Designing a Nanobody Against a Bacterial Polyketide Cyclase/Dehydrase

The target is a bacterial polyketide cyclase/dehydrase, possibly one domain of a larger protein. The binding site combines a largely hydrophobic helical stretch with neighboring strands and an acidic turn.

Target sequence: MYPFDISHPIKGKASVEINKPVDEVFRFVGEHFFDNYPKWALEVSEFNLLTGKQVFVGAKAKQIRQDQDEKVESVFEVSEFEPPQKVTLKAVDASFRNTYRFSAKAGQDVTELEYSFEILELEPFMWPFEHSIRTAIEEGAEHTVENIKNLMDEELDCQRLTDRAI

Starting nanobody: QLQLVESGGGLVQPGGSLRLSCEASGSNLRVDSNAWYRQAPGKQRELVAWILRDGTSDYADSVKGRFTISRDNAKNTVYLQMNSLRPEDTAIYYCAAWTRNGFLGKVHWGKGTPVTVSS

Computed backbone of the complex, before any changes:
Amino acid sequence: MYPFDISHPIKGKASVEINKPVDEVFRFVGEHFFDNYPKWALEVSEFNLLTGKQVFVGAKAKQIRQDQDEKVESVFEVSEFEPPQKVTLKAVDASFRNTYRFSAKAGQDVTELEYSFEILELEPFMWPFEHSIRTAIEEGAEHTVENIKNLMDEELDCQRLTDRAI
Amino acid sequence: QLQLVESGGGLVQPGGSLRLSCEASGSNLRVDSNAWYRQAPGKQRELVAWILRDGTSDYADSVKGRFTISRDNAKNTVYLQMNSLRPEDTAIYYCAAWTRNGFLGKVHWGKGTPVTVSS
């Protein structure tokens, strides 16, 4: 719907099933977030850690995302870190956050990964574009979880093959 | 670069009609949604109407029933048909377009076209 009073956050989310145990997925995405994030966030052209490699509530990193004609710099901070179930990052100087949620499925060998992106407050001049922005966020969330799934399958498989010493 | 060019503004008497056009050019970027804004002297810019690529649209209460937004996707052009114009519709009318480039998209603005409704 098209409201002129937009007090609700705009949220997009997507889920994927990864054929790995939840502790393994959380280790890759959550515990090693600062090592791995640029591998699935392909528009990130620069990524600088501000508090080191360890992930904890308060840890920060700076990223530059490049969109053809523009670079957008942002700093984000880990605001929730609940192994093995959740990690949340928030923008330091903007009104958005993203959450990765993990749950075990089909016994313990499959993980459901849910990613959500929230815009907590949309500037008034952007209100007519809310529907388009929501669609873009939903598609971006889908790409995020698919990229992570592809990395988990490919990276772990490649590592196991390499370890078998061909 | 995507450029937006408005046309069709001018001077009209109360009760008259005008049709504004906004043509997007200079880029192959797909325009996913459009909006018209207006700004009267001494006032803040306000939303008039918006339209999605599939034709879904909505209007500010002050213009509903009098104004119609439409788009021609083949021409990359959005229109604002303004009927039963009133002096309070006097403003500079701005076209805006949202394109999905990058993660969160980008808003593009035209330079505006003046509309004066006066005897």

Numbering runs sequentially along each chain, not by an antibody scheme. All structures and binding effects here are computed predictions, and experiments might show otherwise. Each mutant is made from and compared with the working design, the best so far, which is initially the starting nanobody.

1. What does W to L at position 98, in CDR3, do? Result: Predicted affinity is far lower, and the change is dropped. The binder's W98 rests against target F129, S132, I133 and A136. The mutant cannot be placed reliably, but leucine probably covers this helical surface less well than the broad ring.

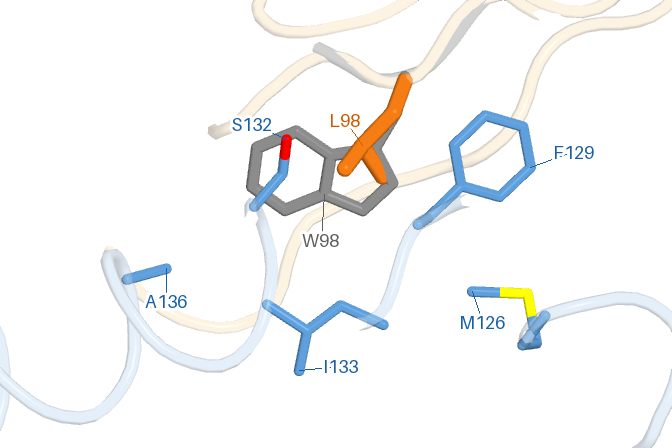
W to L at position 98, overlaid on the earlier pose near target F129 and I133, with the old side chain gray, the new one orange and target residues blue. Dashes in these pictures mark polar contacts in a single prediction; some don't hold up in repeat predictions, and the text doesn't count them.

2. How does V to I at position 107, in CDR3, fare? Result: It is expected to hurt, so valine stays. V107 meets target M126 and F129. The mutant's pose is uncertain, though this hydrophobic patch may lack room for an extra carbon.

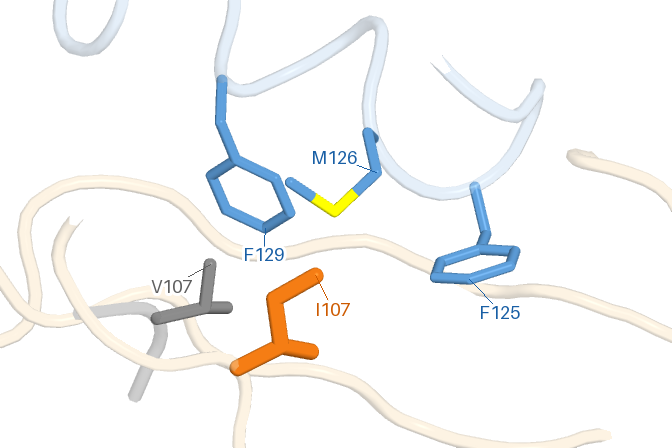
V to I at position 107, beside target F125, M126 and F129.

3. What about L to Y at position 104, in CDR3? Result: The mutant is expected to be a weaker binder and is set aside. L104 lies against F117 on a target strand. No dependable pose emerges with tyrosine, whose bulk and hydroxyl may suit this nonpolar spot poorly.

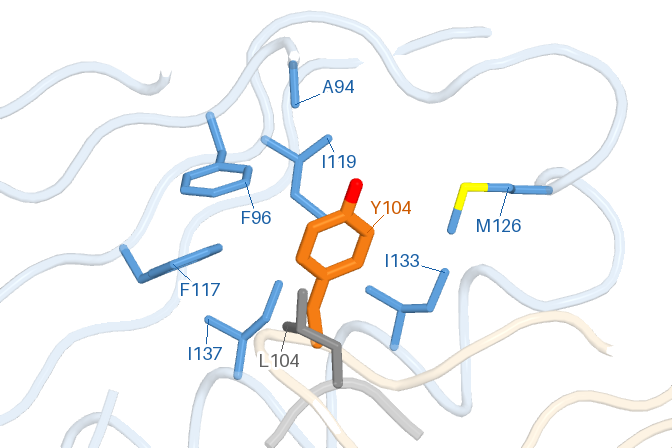
L to Y at position 104, near target F96, F117 and I119.

4. What follows from W to Y at position 50 and K to E at position 106? Result: Predicted affinity is lower, and neither is kept. In CDR2, W50 presses on target P128, which tyrosine only grazes. In CDR3, K106 forms a salt bridge with target E70, whereas glutamate puts two negative charges together. Poorer packing and repulsion could both contribute.

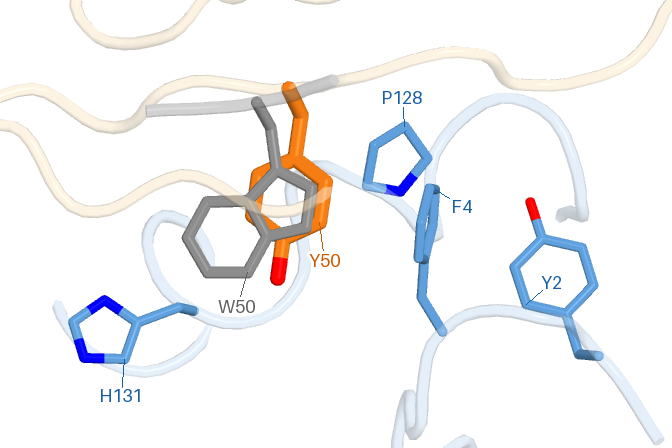
W to Y at position 50, near target Y2, P128 and H131.

5. How do R to F at position 100 and N to H at position 101 fare? Result: This CDR3 pair is expected to hurt and is dropped. R100 hydrogen-bonds to the backbone of target A136 and forms a salt bridge with target E139, while N101 touches target D67. Phenylalanine cannot make arginine's polar contacts, but the new pose is uncertain and either change could be responsible.

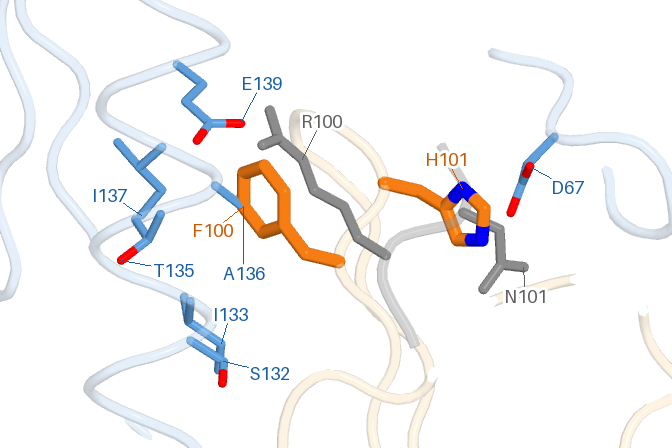
R to F at position 100 and N to H at position 101, overlaid on the earlier pose near target D67, A136 and E139.

6. What happens with N to R at position 34, L to I at position 52 and R to Q at position 100? Result: Predicted affinity is about the same, and the working design stands. Position 34, in CDR1, loses a faint contact with target F129, and position 52, in CDR2, leaves target H131. Q100 still touches target A136 but lacks arginine's hydrogen bond and salt bridge. New hydrogen bonds from binder D32 to target H131 and from binder S33 to the target's P128 backbone may compensate.

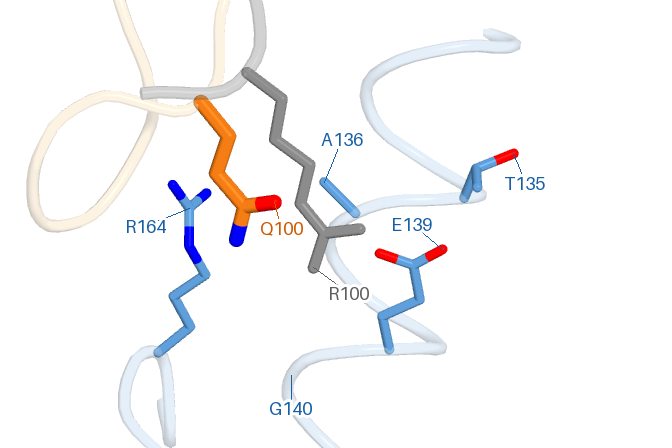
R to Q at position 100, near target A136 and E139.

7. What do D to N at position 32 and Y to I at position 59 do? Result: A weaker binder is expected, so both are discarded. Position 32, in CDR1, brushes target S132 either way. Position 59, in CDR2, loses a marginal contact with target F4, and binder Q1 loses its hydrogen bond to target D69. These small differences do not clearly explain the outcome.

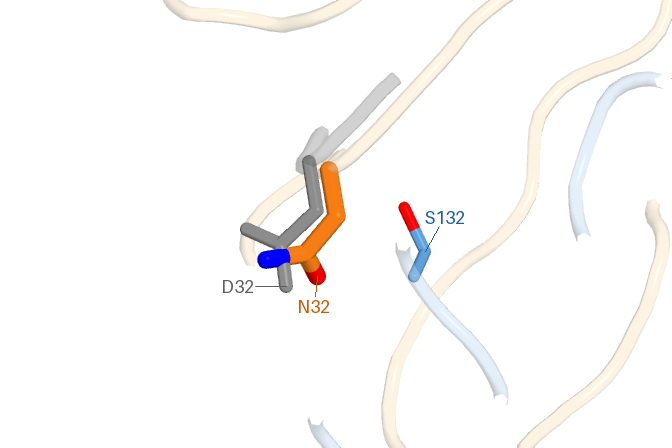
D to N at position 32, beside target S132.

8. How does D to T at position 58, in CDR2, turn out? Result: It is expected to hurt greatly, and aspartate stays. D58 sits against target Y2, and the mutant has no reliable placement. Threonine removes a charge and branches near the backbone, but that lone contact does not explain so large an effect.

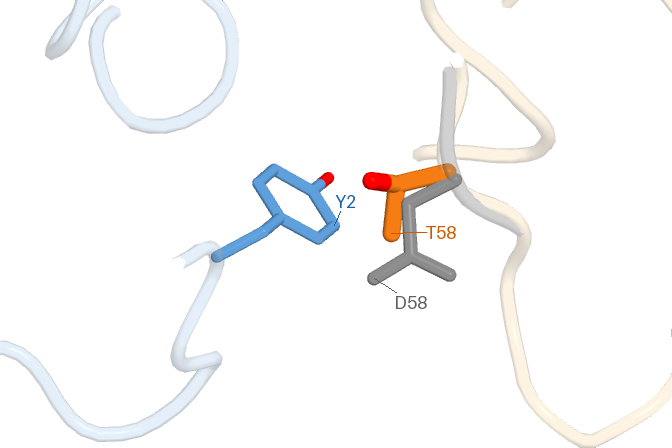
D to T at position 58, overlaid on the earlier pose beside target Y2.

9. What about A to G at position 35, L to V at position 104 and K to Y at position 106? Result: Predicted affinity is much lower, and none is kept. A35, in CDR1, contacts target P128 and F129, L104 contacts target F117, and K106 pairs with target E70. Trimming two nonpolar side chains and removing a charge may weaken all three spots, although the mutant's pose is unresolved.

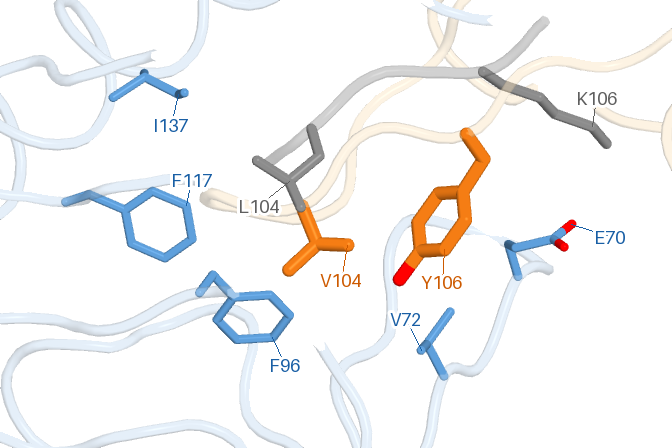
K to Y at position 106 and L to V at position 104, near target E70, F96 and F117.

10. What comes of D to E at position 32, W to I at position 98 and G to A at position 102? Result: Predicted affinity is roughly unchanged, so the working design remains. The binder shifts, with I98 meeting target F125, M126 and F129. E32 skims target F129 instead of S132, and A102, in CDR3, grazes target M126 without glycine's backbone hydrogen bond to target D67. New packing, including binder L29 on target E70 and binder A35 on target F125, may offset the losses.

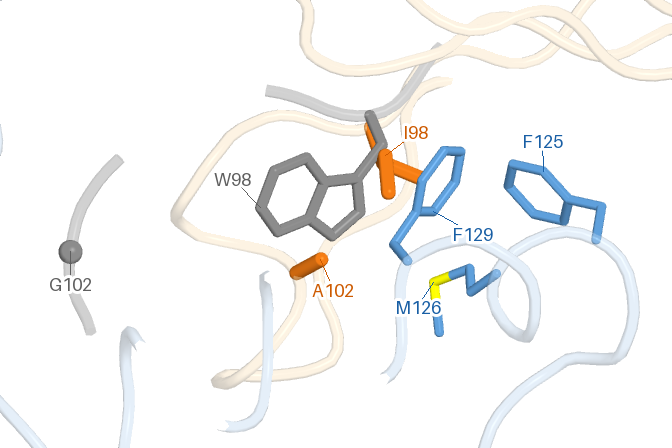
W to I at position 98 and G to A at position 102, near target F125, M126 and F129, with the old binder overlaid on the new pose.

11. What does D to F at position 58 do? Result: Predicted affinity is lower, and aspartate again stays. A ring could in principle stack on target Y2, which D58 touches, but no trustworthy pose supports this. With threonine also disfavored, aspartate's charge or shape may matter.

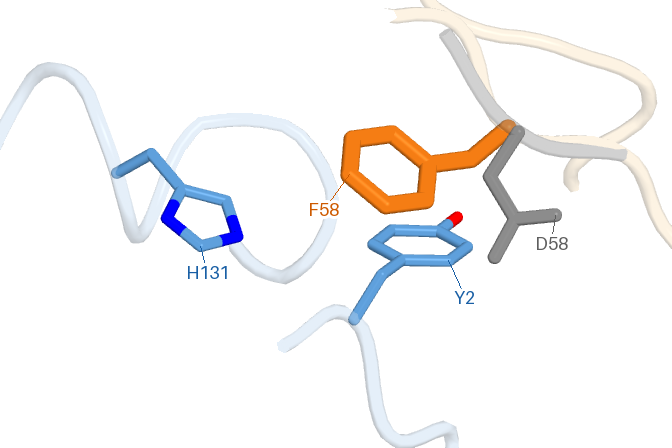
D to F at position 58, overlaid on the earlier pose near target Y2 and H131.

12. How do L to W at position 52, G to D at position 102 and K to D at position 106 fare? Result: The mutant is expected to be a far weaker binder and is dropped. The original residues contact target H131, D67 and E70, respectively. The new pose is uncertain, but the acidic turn may repel the added aspartates, and tryptophan may crowd target H131.

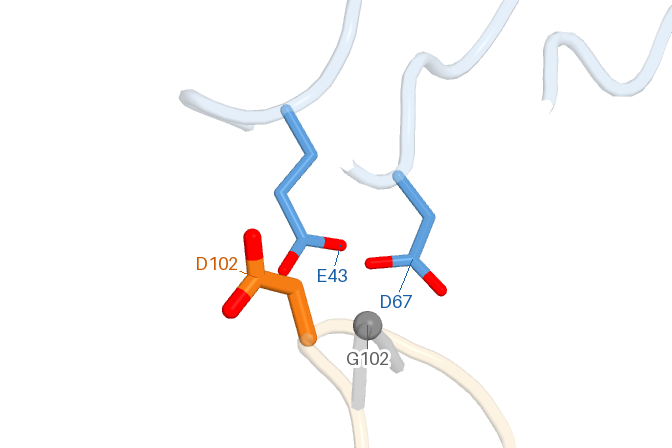
G to D at position 102, overlaid on the earlier pose near target E43 and D67.

13. What follows from W to Y at position 50, R to W at position 100 and N to Q at position 101? Result: Together they are expected to hurt, and none is retained. They shrink the ring on target P128, remove the charge facing target E139 and lengthen the side chain beside target D67. Without a reliable pose, the cause remains open.

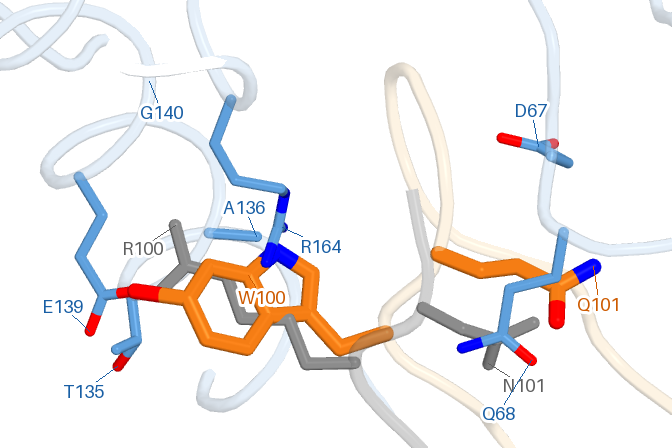
R to W at position 100 and N to Q at position 101, near target D67, A136 and E139.

14. What about F to E at position 103, in CDR3? Result: It is expected to help, and E103 enters the working design. Phenylalanine contacts only target F117. Glutamate keeps that contact, reaches target F96, hydrogen-bonds to target Q63 and forms a salt bridge with target R65. Engaging the polar rim of this aromatic patch apparently outweighs losses elsewhere, including the bond from binder G102 to target D67.

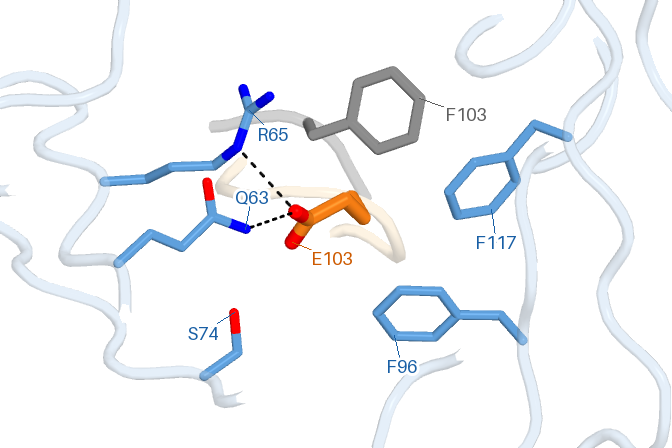
F to E at position 103, near target Q63, R65, F96 and F117, with the old binder overlaid on the new pose.

15. What happens with N to K at position 28, W to F at position 98 and N to H at position 101? Result: Predicted affinity is far lower, and all are discarded. Position 28, in CDR1, loses a slight contact with target Q68. F98 keeps tryptophan's contacts with target F129, S132 and I133, and H101 settles against target D67. The contacts leave this large decline unexplained.

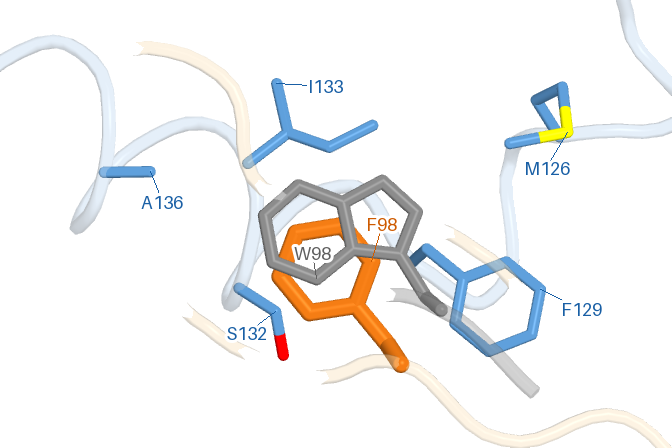
W to F at position 98, beside target F129, S132 and I133.

16. How do L to V at position 29 and N to S at position 101 turn out? Result: A stronger binder is expected, and both join the working design. In CDR1, V29 keeps leucine's contact with target Q68 and adds target E70. S101 hydrogen-bonds to that glutamate, which asparagine only brushes. Binder N28, T99 and G102 gain hydrogen bonds to target D69, E70 and D67, respectively. This network probably makes up for K106 losing its salt bridge.

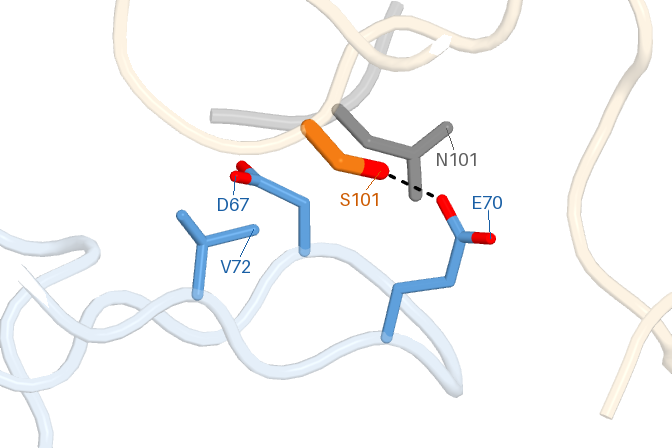
N to S at position 101, near target D67, E70 and V72.

17. What do N to D at position 34 and R to P at position 100 do? Result: The pair is expected to hurt and is dropped. Position 34 hardly reaches target F129 either way. P100 gives up target A136 and E139 for a faint contact with target D67, and the new hydrogen bonds from binder N28 and T99 disappear. Proline may reshape CDR3, though its effect is not isolated.

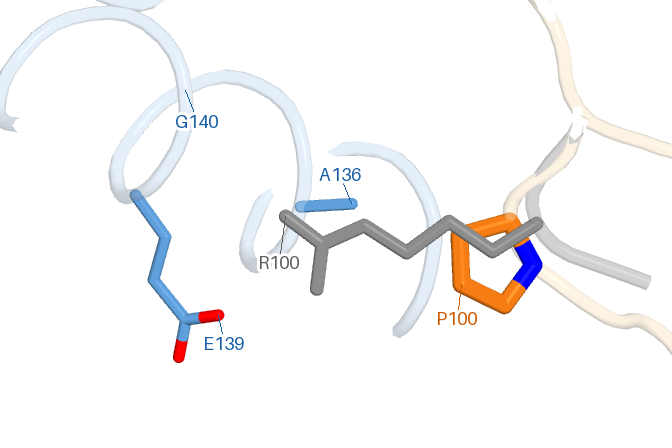
R to P at position 100, near target A136, E139 and G140.

18. What comes of V to S at position 29, S to N at position 101 and E to P at position 103? Result: Predicted affinity is higher, and this becomes the working design. S29 stays against target Q68 and trades packing on target E70 for a hydrogen bond to target D69. N101 still touches target E70 but bonds to the target's D67 backbone instead. P103 retains only target F96, while binder K106 regains its salt bridge and the R100 backbone bonds to target Q68. Proline may steady the loop, but no single change can take the credit.

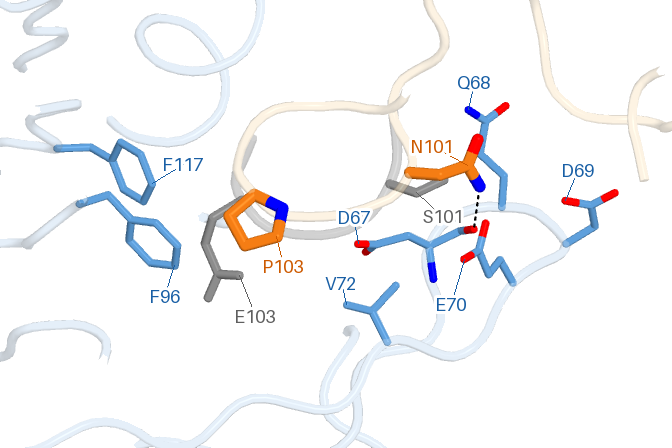
E to P at position 103 and S to N at position 101, near target D67, E70 and F96.

Mutant 18 is the best overall, with far higher predicted affinity than the start and a confidently modelled interface. Its net changes are L to S at position 29 and F to P at position 103.

Final nanobody: QLQLVESGGGLVQPGGSLRLSCEASGSNSRVDSNAWYRQAPGKQRELVAWILRDGTSDYADSVKGRFTISRDNAKNTVYLQMNSLRPEDTAIYYCAAWTRNGPLGKVHWGKGTPVTVSS

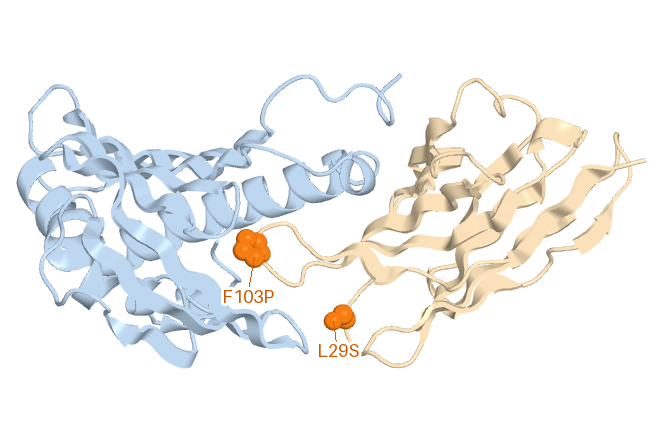
The final complex, with the target pale blue, the binder pale orange and side chains that differ from the start as orange spheres.

What does this target want from a binder? The predictions favor closely fitted hydrophobic side chains: W98 against target F129 and I133, V107 against target F125, M126 and F129, L104 against target F96 and I119, and Y37, L47 and W50 around target P128. Along the target's acidic turn, D67 to E70, they favor hydrogen bonds from S29, N101 and the G102 backbone, with a positive K106. R100 suits target E139, although glutamine is tolerated alongside other changes. At binder position 103, glutamate is preferred to phenylalanine, and proline does well together with S29 and N101.

The predictions argue against replacing binder D58, enlarging L104 or V107, or shrinking W98 on its own. Acids at binder positions 102 and 106, and aromatics or proline at 100, also look unfavorable, though that evidence comes only from combined changes.